Q: A tryptophan sits among the tyrosines and leucines on the helical side of this site. What protein is it part of?

A: The target is a GNAT acetyltransferase domain protein, and the binder is a nanobody. Structures and effects on binding all come from a prediction model, with no laboratory measurement behind them.

Q: Take these sequences, each numbered sequentially rather than by an antibody scheme.

Target: MKPDYKLVAKAKYIHMTADLASEVWHEVYKRYFPAKQLDTLIENLQSADAIEADIDNDVNYFLVFLGSSLIGYFAWKMENTSLHLLHLYLKPEYRGKAIGRDIVASCERLARGEGRGRVWCGVNAKALPVQQFLKARGYRSLGPAESEGGIERNELIFERML

Starting nanobody: QVQLQESGGGLVQAGGSLRLSCAASGRTNGIIAYGWFRKAPGKEREFVAAINAFDGSTYYADSVKGRFAFSRDNAKNTVYLQMNSLKPEDTAVYYCVAVALSFSFGGGPSYINYWGQGTQVTVSS

Predicted complex (target, then binder):
């Protein structure tokens, strides 16, 4: 059975995405923060209100279903020459099953179909498994993000030219 | 995304006081800390003070401890640096910074530093 992707546009799906994001972020990020701080960060960044604000700012969110089971979500933003892949999260039991690979391939096909020659994302420099996943998909590291207009980011930029 | 605007700089005699303000606007959701740094001619940019956005804890460089006090408005969009007992050595451009977290693929958080344009403080002898 192949995963199906549902565009998050209705309030019901926004709330489903926020609930899923909370569950996954608590599992993935708990080792980096005290629980109270992580709760505040999730509320600020991936609550229903925050996701709605992202959508209003041209971020496209998708729920990932396998049959009737909600298994993950991803998000991207279409830029002038590129697709910016912002989020890709799967529940733990669905990782390592080529589902992430298929999601990335779908984003690349969409970017190409929309006349964009590049997909890119930022990755924590210590996230070696994520970096290996991207390299296996043909992505290359460009090194640290560039400073711009008084903004400094501490991540590695990975890209694939299409 | 986040814009910072510093104000309150100026010329003051040694021993005097100034109060710097830093107003944050835009998407402030992910901010975990605010800070003040300063840059004097011929010197590297140096840390002055920081405040934790979760619990309000403050931290100071040794050179300013007991003279400077970092605080924030209960409304959470403006932070202040009260500078007392100023010395000529405090002469610098003072920059506000906001530190926000970025999350993407679960490999650990990254950070974004937003810098203001700076405000000049000049302490005459």
């Amino acid at each position: 059975m192949k995963p199906d992707y549902k565009l998050v546009a209705k309030a019901k799906y926004i709330h489903m995405t926020a609930d899923l994001a909370s569950e996954v972020w608590h599992e993935v990020y708990k080792r980096y923060f005290p629980a109270k701080q992580l709760d505040t960060l999730i509320e600020n960044l991936q609550s229903a209100d925050a996701i709605e604000a992202d959508i209003d700012n041209d971020v496209n969110y998708f729920l990932v279903f396998l049959g009737s089971s909600l298994i993950g979500y991803f998000a991207w933003k279409m830029e002038n020459t590129s697709l910016h892949l912002l989020h890709l999260y799967l529940k733990p039991e669905y990782r390592g099953k080529a589902i992430g690979r298929d999601i990335v391939a779908s984003c690349e096909r969409l970017a190409r179909g929309e006349g964009r020659g590049r997909v890119w994302c930022g990755v924590n420099a210590k996230a070696l498994p994520v970096q290996q996943f991207l390299k296996a998909r043909g992505y290359r590291s460009l090194g640290p993000a560039e400073s711009e207009g008084g903004i400094e980011r501490n991540e590695l930029i990975f890209e694939r030219m299409l | 995304q986040v814009q910072l605007q510093e104000s309150g700089g100026g010329l003051v005699q040694a021993g005097g006081s100034l109060r710097l303000s830093c107003a944050a606007s835009g998407r402030t959701n992910g901010i975990i800390a605010y800070g003040w740094f300063r840059k004097a001619p011929g010197k590297e940019r140096e840390f002055v003070a920081a405040i934790n956005a979760f619990d309000g804890s403050t931290y100071y460089a040794d050179s300013v401890k007991g003279r400077f006090a970092f605080s924030r408005d209960n409304a959470k969009n403006t932070v202040y640096l009260q500078m007392n007992s100023l010395k000529p050595e405090d002469t610098a451009v003072y920059y506000c910074v906001a530190v926000a977290l970025s999350f993407s693929f679960g490999g650990g958080p990254s950070y974004i530093n937003y810098w203001g344009q700076g405000t000049q403080v000049t302490v005459s002898s």

How do they meet?

A: The nanobody's CDR3 reaches from that tryptophan, target Trp25, across neighbouring strands, while CDR1 and CDR2 rest against helices. Each round mutates the nanobody and is compared with the parent sequence, the best design so far.

Q: In the first round, CDR3's Ile112 lies against target Arg153. Does I112T impair binding?

A: No, predicted binding is left about intact. Threonine keeps the contact, so isoleucine's extra greasiness seems unnecessary. The parent sequence stays.

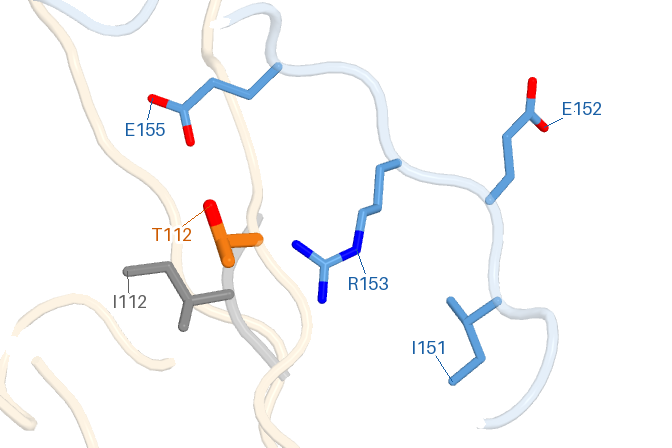
I112T near target Arg153 and Glu155, with the old side chain gray, the new one orange and target residues blue. Each close-up shows one of several predicted models, with close polar atoms joined by dashes; the text goes by what most predictions agree on, which may be fewer bonds.

Q: Arg27 in CDR1 forms a salt bridge with target Asp54. In CDR3, Ser102 grazes target Glu155, and Tyr111 packs and pairs backbones with target Asn154. If we introduce R27E/S102E/Y111W, should we expect improvement?

A: No, expect a decline. Trp111 keeps its hold, but Glu27 loses the bridge. Glu102 gains one to target Arg153 while approaching the like charge of Glu155. Either charge change could be responsible.

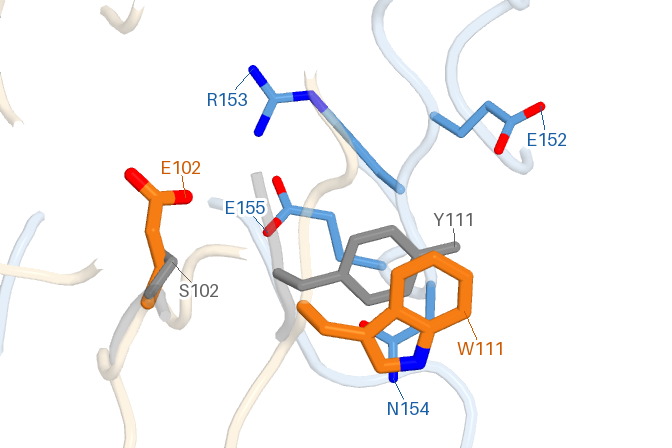
Y111W and S102E beside target Arg153, Asn154 and Glu155.

Q: CDR3's Gly106 hydrogen-bonds through its backbone to target Tyr29, Gly107 brushes target Ala127 and Val130 among others, and Tyr111 holds target Asn154. What does G106K/G107W/Y111N do?

A: Decline, predicted to be large. The model cannot place this variant reliably. Two bulky replacements for glycine may crowd the loop, though no mutation is isolated.

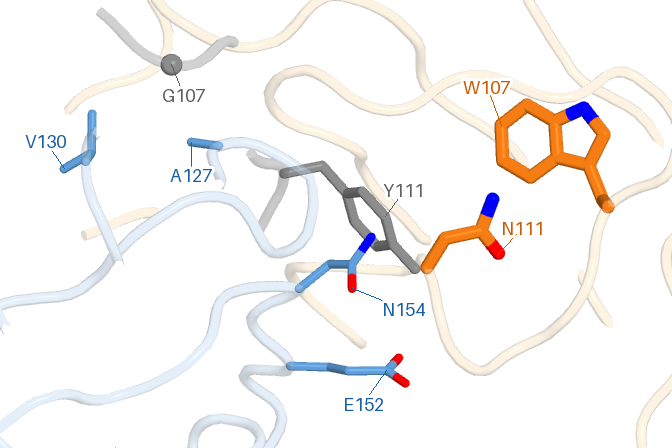
Y111N and G107W laid onto the earlier pose, near target Ala127, Val130 and Asn154.

Q: Gly107 makes only those glancing contacts. Does G107T alone impair binding?

A: No, the prediction is about level. Threonine settles against target Ala127 and Val130, so a small side chain apparently fits without adding much. It is not kept.

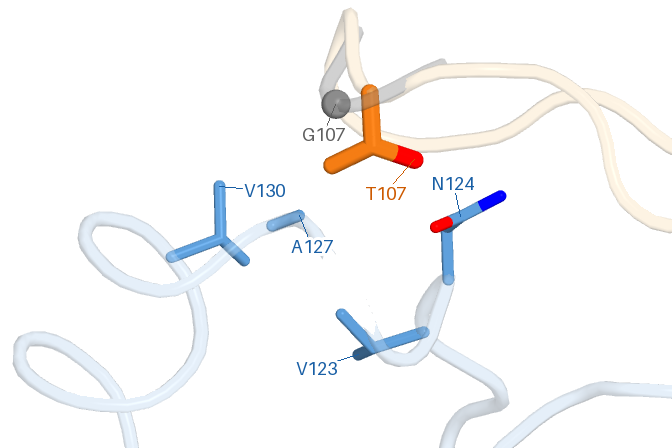
G107T beside target Ala127 and Val130.

Q: Asn29 in CDR1 packs against target Asn44 and hydrogen-bonds with it. Should we expect N29I to help?

A: No, expect weaker binding. The pose becomes uncertain, plausibly because isoleucine's side chain cannot hydrogen-bond to the target backbone.

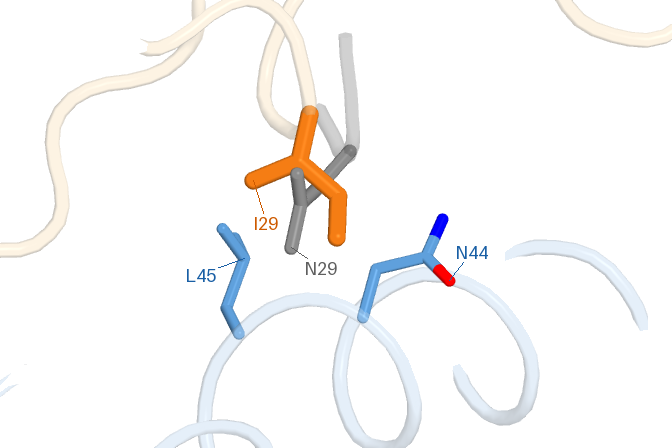
N29I beside target Asn44 and Leu45.

Q: CDR3's Phe105 nestles among target Leu85, His87, Leu88, Cys121 and Val130, while Asn29 and Tyr111 hold the target's Asn44 and Asn154. A verdict on N29Q/F105A/Y111S?

A: Decline, by prediction. No dependable pose emerges. Alanine would leave that largely hydrophobic pocket empty, but the other mutations may contribute.

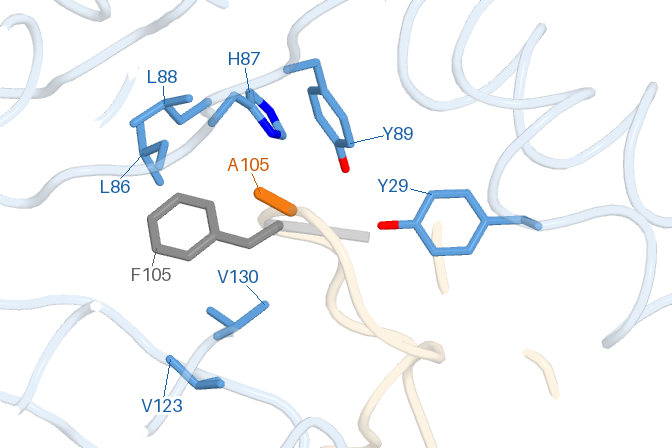
F105A near target His87, Leu88 and Val130.

Q: Leu101 in CDR3 rests on target Phe33 and Leu41. Does L101D impair binding?

A: Yes, predicted binding is severely impaired. The pose is unresolved, probably because a charge sheds its water at great cost against two nonpolar side chains.

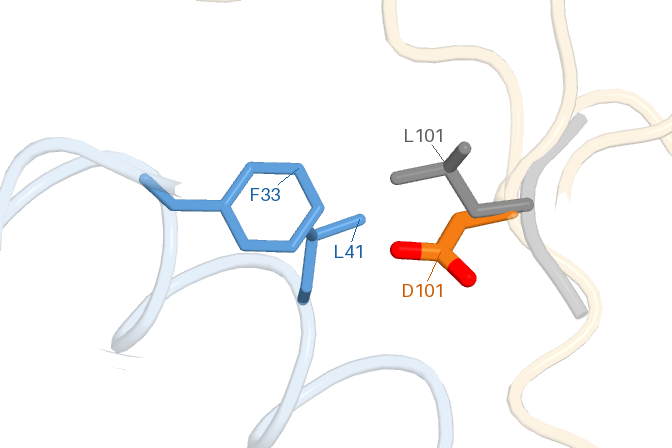
L101D beside target Phe33 and Leu41.

Q: CDR1's Gly30 skims target Leu45. CDR2's Phe54 covers target Gln37, Thr40 and Leu41, and CDR3's Phe103 meets target Trp25, Tyr29, Phe33 and Leu45. Should we expect a gain from G30D/F54I/F103I?

A: No, expect a steep decline. With no trustworthy pose, the loss of two rings cannot be separated from the new charge beside a leucine.

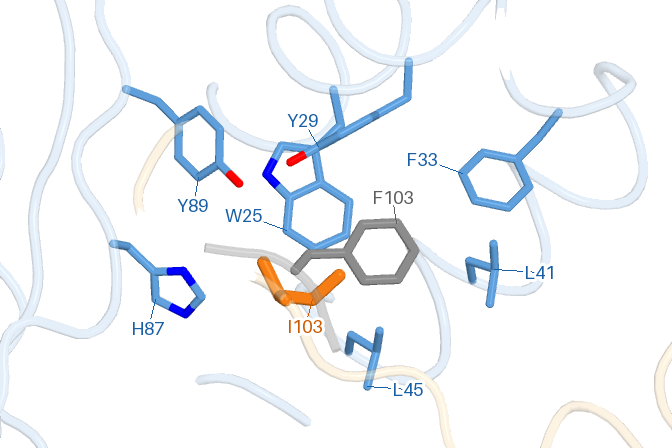
F103I near target Trp25, Tyr29, Phe33 and Leu45.

Q: Ser110 in CDR3 touches target Glu155. What is the word for S110V?

A: Improvement, as modelled. Valine keeps that contact and adds target Val123 and Asn124, suggesting that its branched, nonpolar side chain fills spare room. Framework Phe37 and Val97 also reach target Ile151, although backbone pairing with target Glu152 and Asn154 loosens. This becomes the parent sequence.

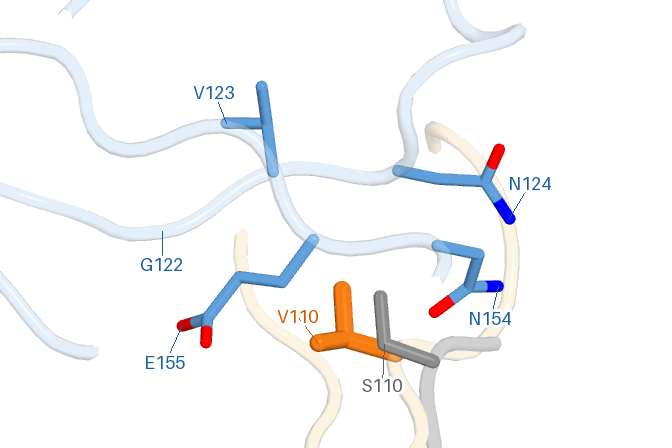
S110V among target Val123, Asn124 and Glu155.

Q: Ala53 in CDR2 has no consistent partner on the target. Does A53Y impair binding?

A: No, it improves predicted binding. Tyrosine is long enough to hydrogen-bond with target Asn44, which may explain the gain. It joins Val110 in the parent sequence.

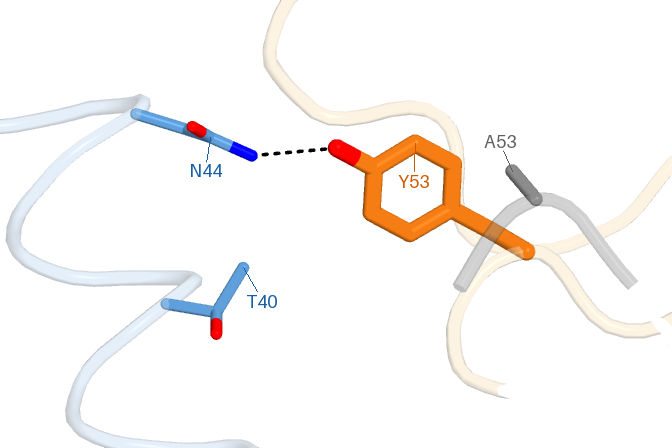
A53Y near target Thr40 and Asn44.

Q: Its neighbour Phe54 lies across target Gln37, Thr40 and Leu41. Should we expect F54Q to improve things?

A: No, expect a large decline. Glutamine retains only Gln37, and the nanobody's Tyr53 loses its hydrogen bond. A flexible amide seems a poor substitute for a broad ring on this helix.

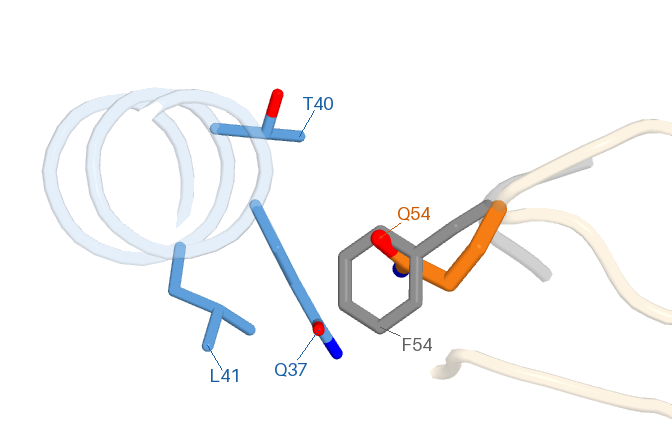
F54Q beside target Gln37, Thr40 and Leu41.

Q: Phe103 sits in the target's Trp25 cluster, its backbone bonded to target His87. Gly106 bonds to target Tyr29, and Ile112 now just grazes target Glu155. A verdict on F103A/G106L/I112N?

A: Decline, and a large one in the model. Ala103 touches only target Leu86. Leu106 finds target Leu88, Val130 and Phe133, and Asn112 bonds to target Arg153, but the nanobody's Ser104 loses its bonds to target Leu88 and Gly122. The vacated cluster is a likely contributor.

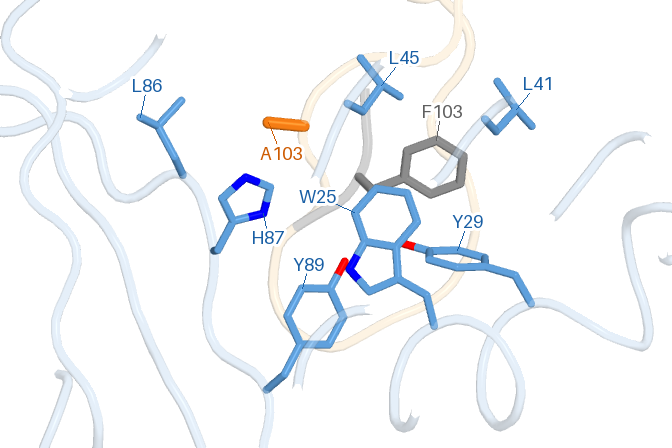
F103A near target Trp25, Tyr29 and Leu86.

Q: CDR3's Pro109 packs on target Tyr32 and Phe33, with backbone bonds to target Asn124 and Asn154. Does P109E impair binding?

A: Yes, the model has it impaired. Only the Asn124 bond survives, and the nanobody's Ser104 lets go of target Leu88 and Tyr89. Proline probably supplies both a nonpolar face and loop stiffness.

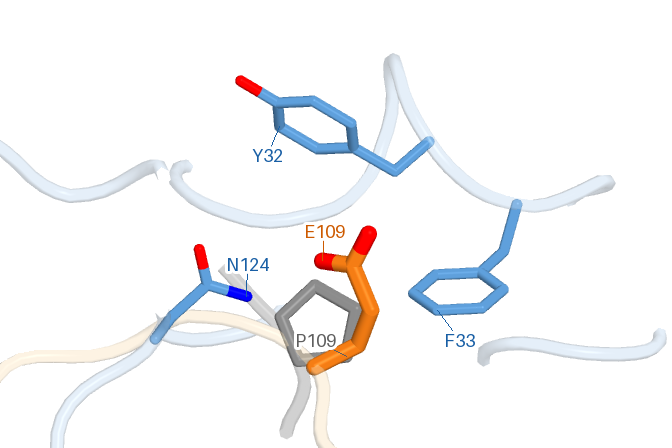
P109E near target Tyr32, Phe33 and Asn124.

Q: Tyr53 bonds to target Asn44, CDR3's Gly108 brushes target Tyr29, Tyr32 and Asn124, and Tyr111 packs and bonds on target Asn154. Should we expect improvement from Y53Q/G108Q/Y111Q?

A: Yes, improvement is expected. Gln53 has no lasting contact, but Gln108 packs against target Tyr32 and Asn124, its backbone bonding to Tyr32. Gln111 restores backbone pairing with Asn154, and framework Trp115 gains a bond to target Glu152. The credit cannot be divided, and all three enter the parent sequence.

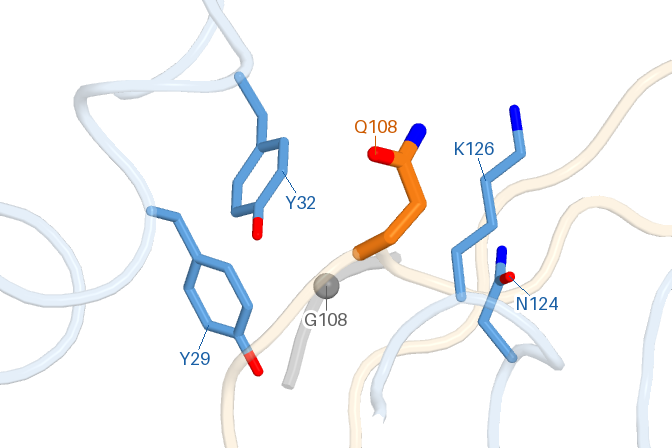
G108Q near target Tyr29, Tyr32 and Asn124.

Q: Phe54 still spans target Gln37, Thr40 and Leu41. What is the word for F54H?

A: Decline, the model says. Histidine touches target Lys36 and Gln37 and hydrogen-bonds to Thr40, but abandons Leu41. As with glutamine, polarity apparently cannot replace hydrophobic cover.

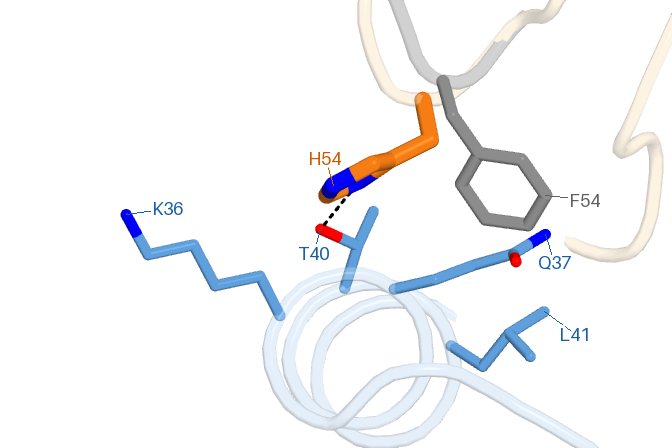
F54H among target Lys36, Gln37, Thr40 and Leu41.

Q: Pro109 now rests on target Phe33 and bonds through its backbone to target Asn124. Does P109T impair binding?

A: Yes, sharply, in the prediction. Threonine keeps the Asn124 bond, moves against target Trp25 and Tyr29, and bonds to the latter. The nanobody's Ser104 and Gly106 both lose backbone bonds, again suggesting that proline sets the loop's shape.

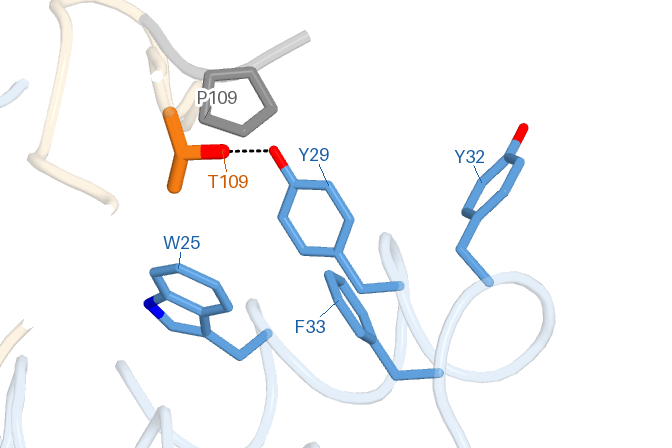
P109T near target Trp25, Tyr29 and Phe33.

Q: Phe103 contacts target Trp25, Tyr29, Phe33, Leu41 and Leu45, and bonds to His87. Should we expect F103I alone to help?

A: No, expect a large drop. Isoleucine touches only target Trp25, Gln46 and His87, and the nanobody's Ser104 loses its backbone bonds. Hydrophobicity alone seems insufficient where a flat ring can bridge several side chains.

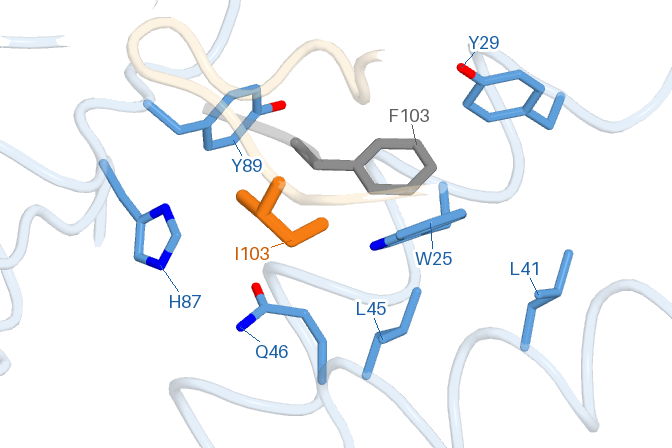
F103I near target Trp25, Tyr29, Gln46 and His87.

Q: Through their backbones, Ser104 bonds to target Leu88 and Tyr89, Gly106 to target Tyr29, and Gln111 to target Asn154. A verdict on S104I/G106L/Q111T?

A: Decline, computed to be large. Ile104 packs against target Val24, Trp25 and Tyr29, Leu106 against target Leu88 and Phe133, and Thr111 keeps a bond to Asn154. Yet the pose shifts and the nanobody's Phe105 leaves target His87. The added bulk may displace the loop, though no single mutation can be blamed.

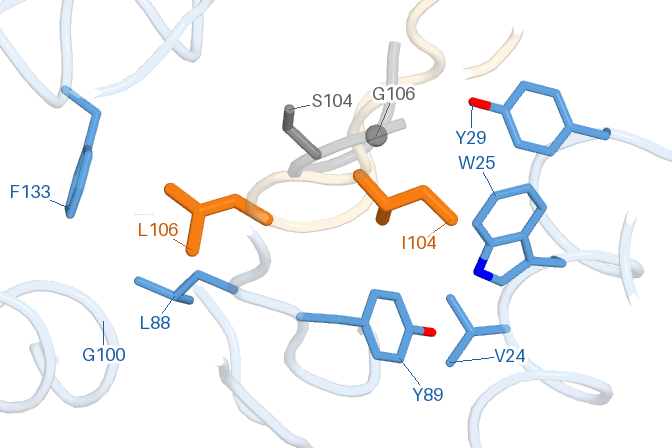
S104I and G106L near target Trp25, Tyr29, Leu88 and Phe133.

Q: Which design comes out best overall?

A: The one carrying A53Q/G108Q/S110V/Y111Q relative to the start. It is predicted to bind far better than the starting nanobody, with a confidently modelled interface.

Its sequence: QVQLQESGGGLVQAGGSLRLSCAASGRTNGIIAYGWFRKAPGKEREFVAAINQFDGSTYYADSVKGRFAFSRDNAKNTVYLQMNSLKPEDTAVYYCVAVALSFSFGGQPVQINYWGQGTQVTVSS

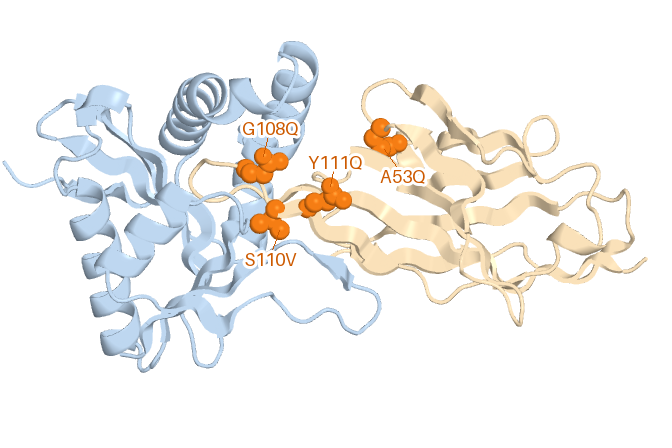
The whole final complex, with the target pale blue, the nanobody pale orange and side chains that differ from the start as orange spheres.

Q: What does this target want from a binder?

A: The predictions favor nonpolar packing on a CDR3 held by backbone hydrogen bonds. They favor the nanobody's Phe103 in the cluster around target Trp25, Phe54 over target Leu41, Leu101 against target Phe33, and Pro109 shaping the loop. Asn29 suits target Asn44, and valine beats serine at 110, beside target Val123.

Other preferences rest on combined mutations and are less certain: Phe105 in its pocket, Arg27 opposite target Asp54, small residues at 104 and 106, and the glutamines at 53, 108 and 111. Positions 107 and 112 each tolerate threonine.

The predictions disfavor acids at 101 or 109, polar replacements at 54, smaller side chains at 103, and mutations that gain contacts while pulling CDR3's backbone away from target Leu88 and Tyr89.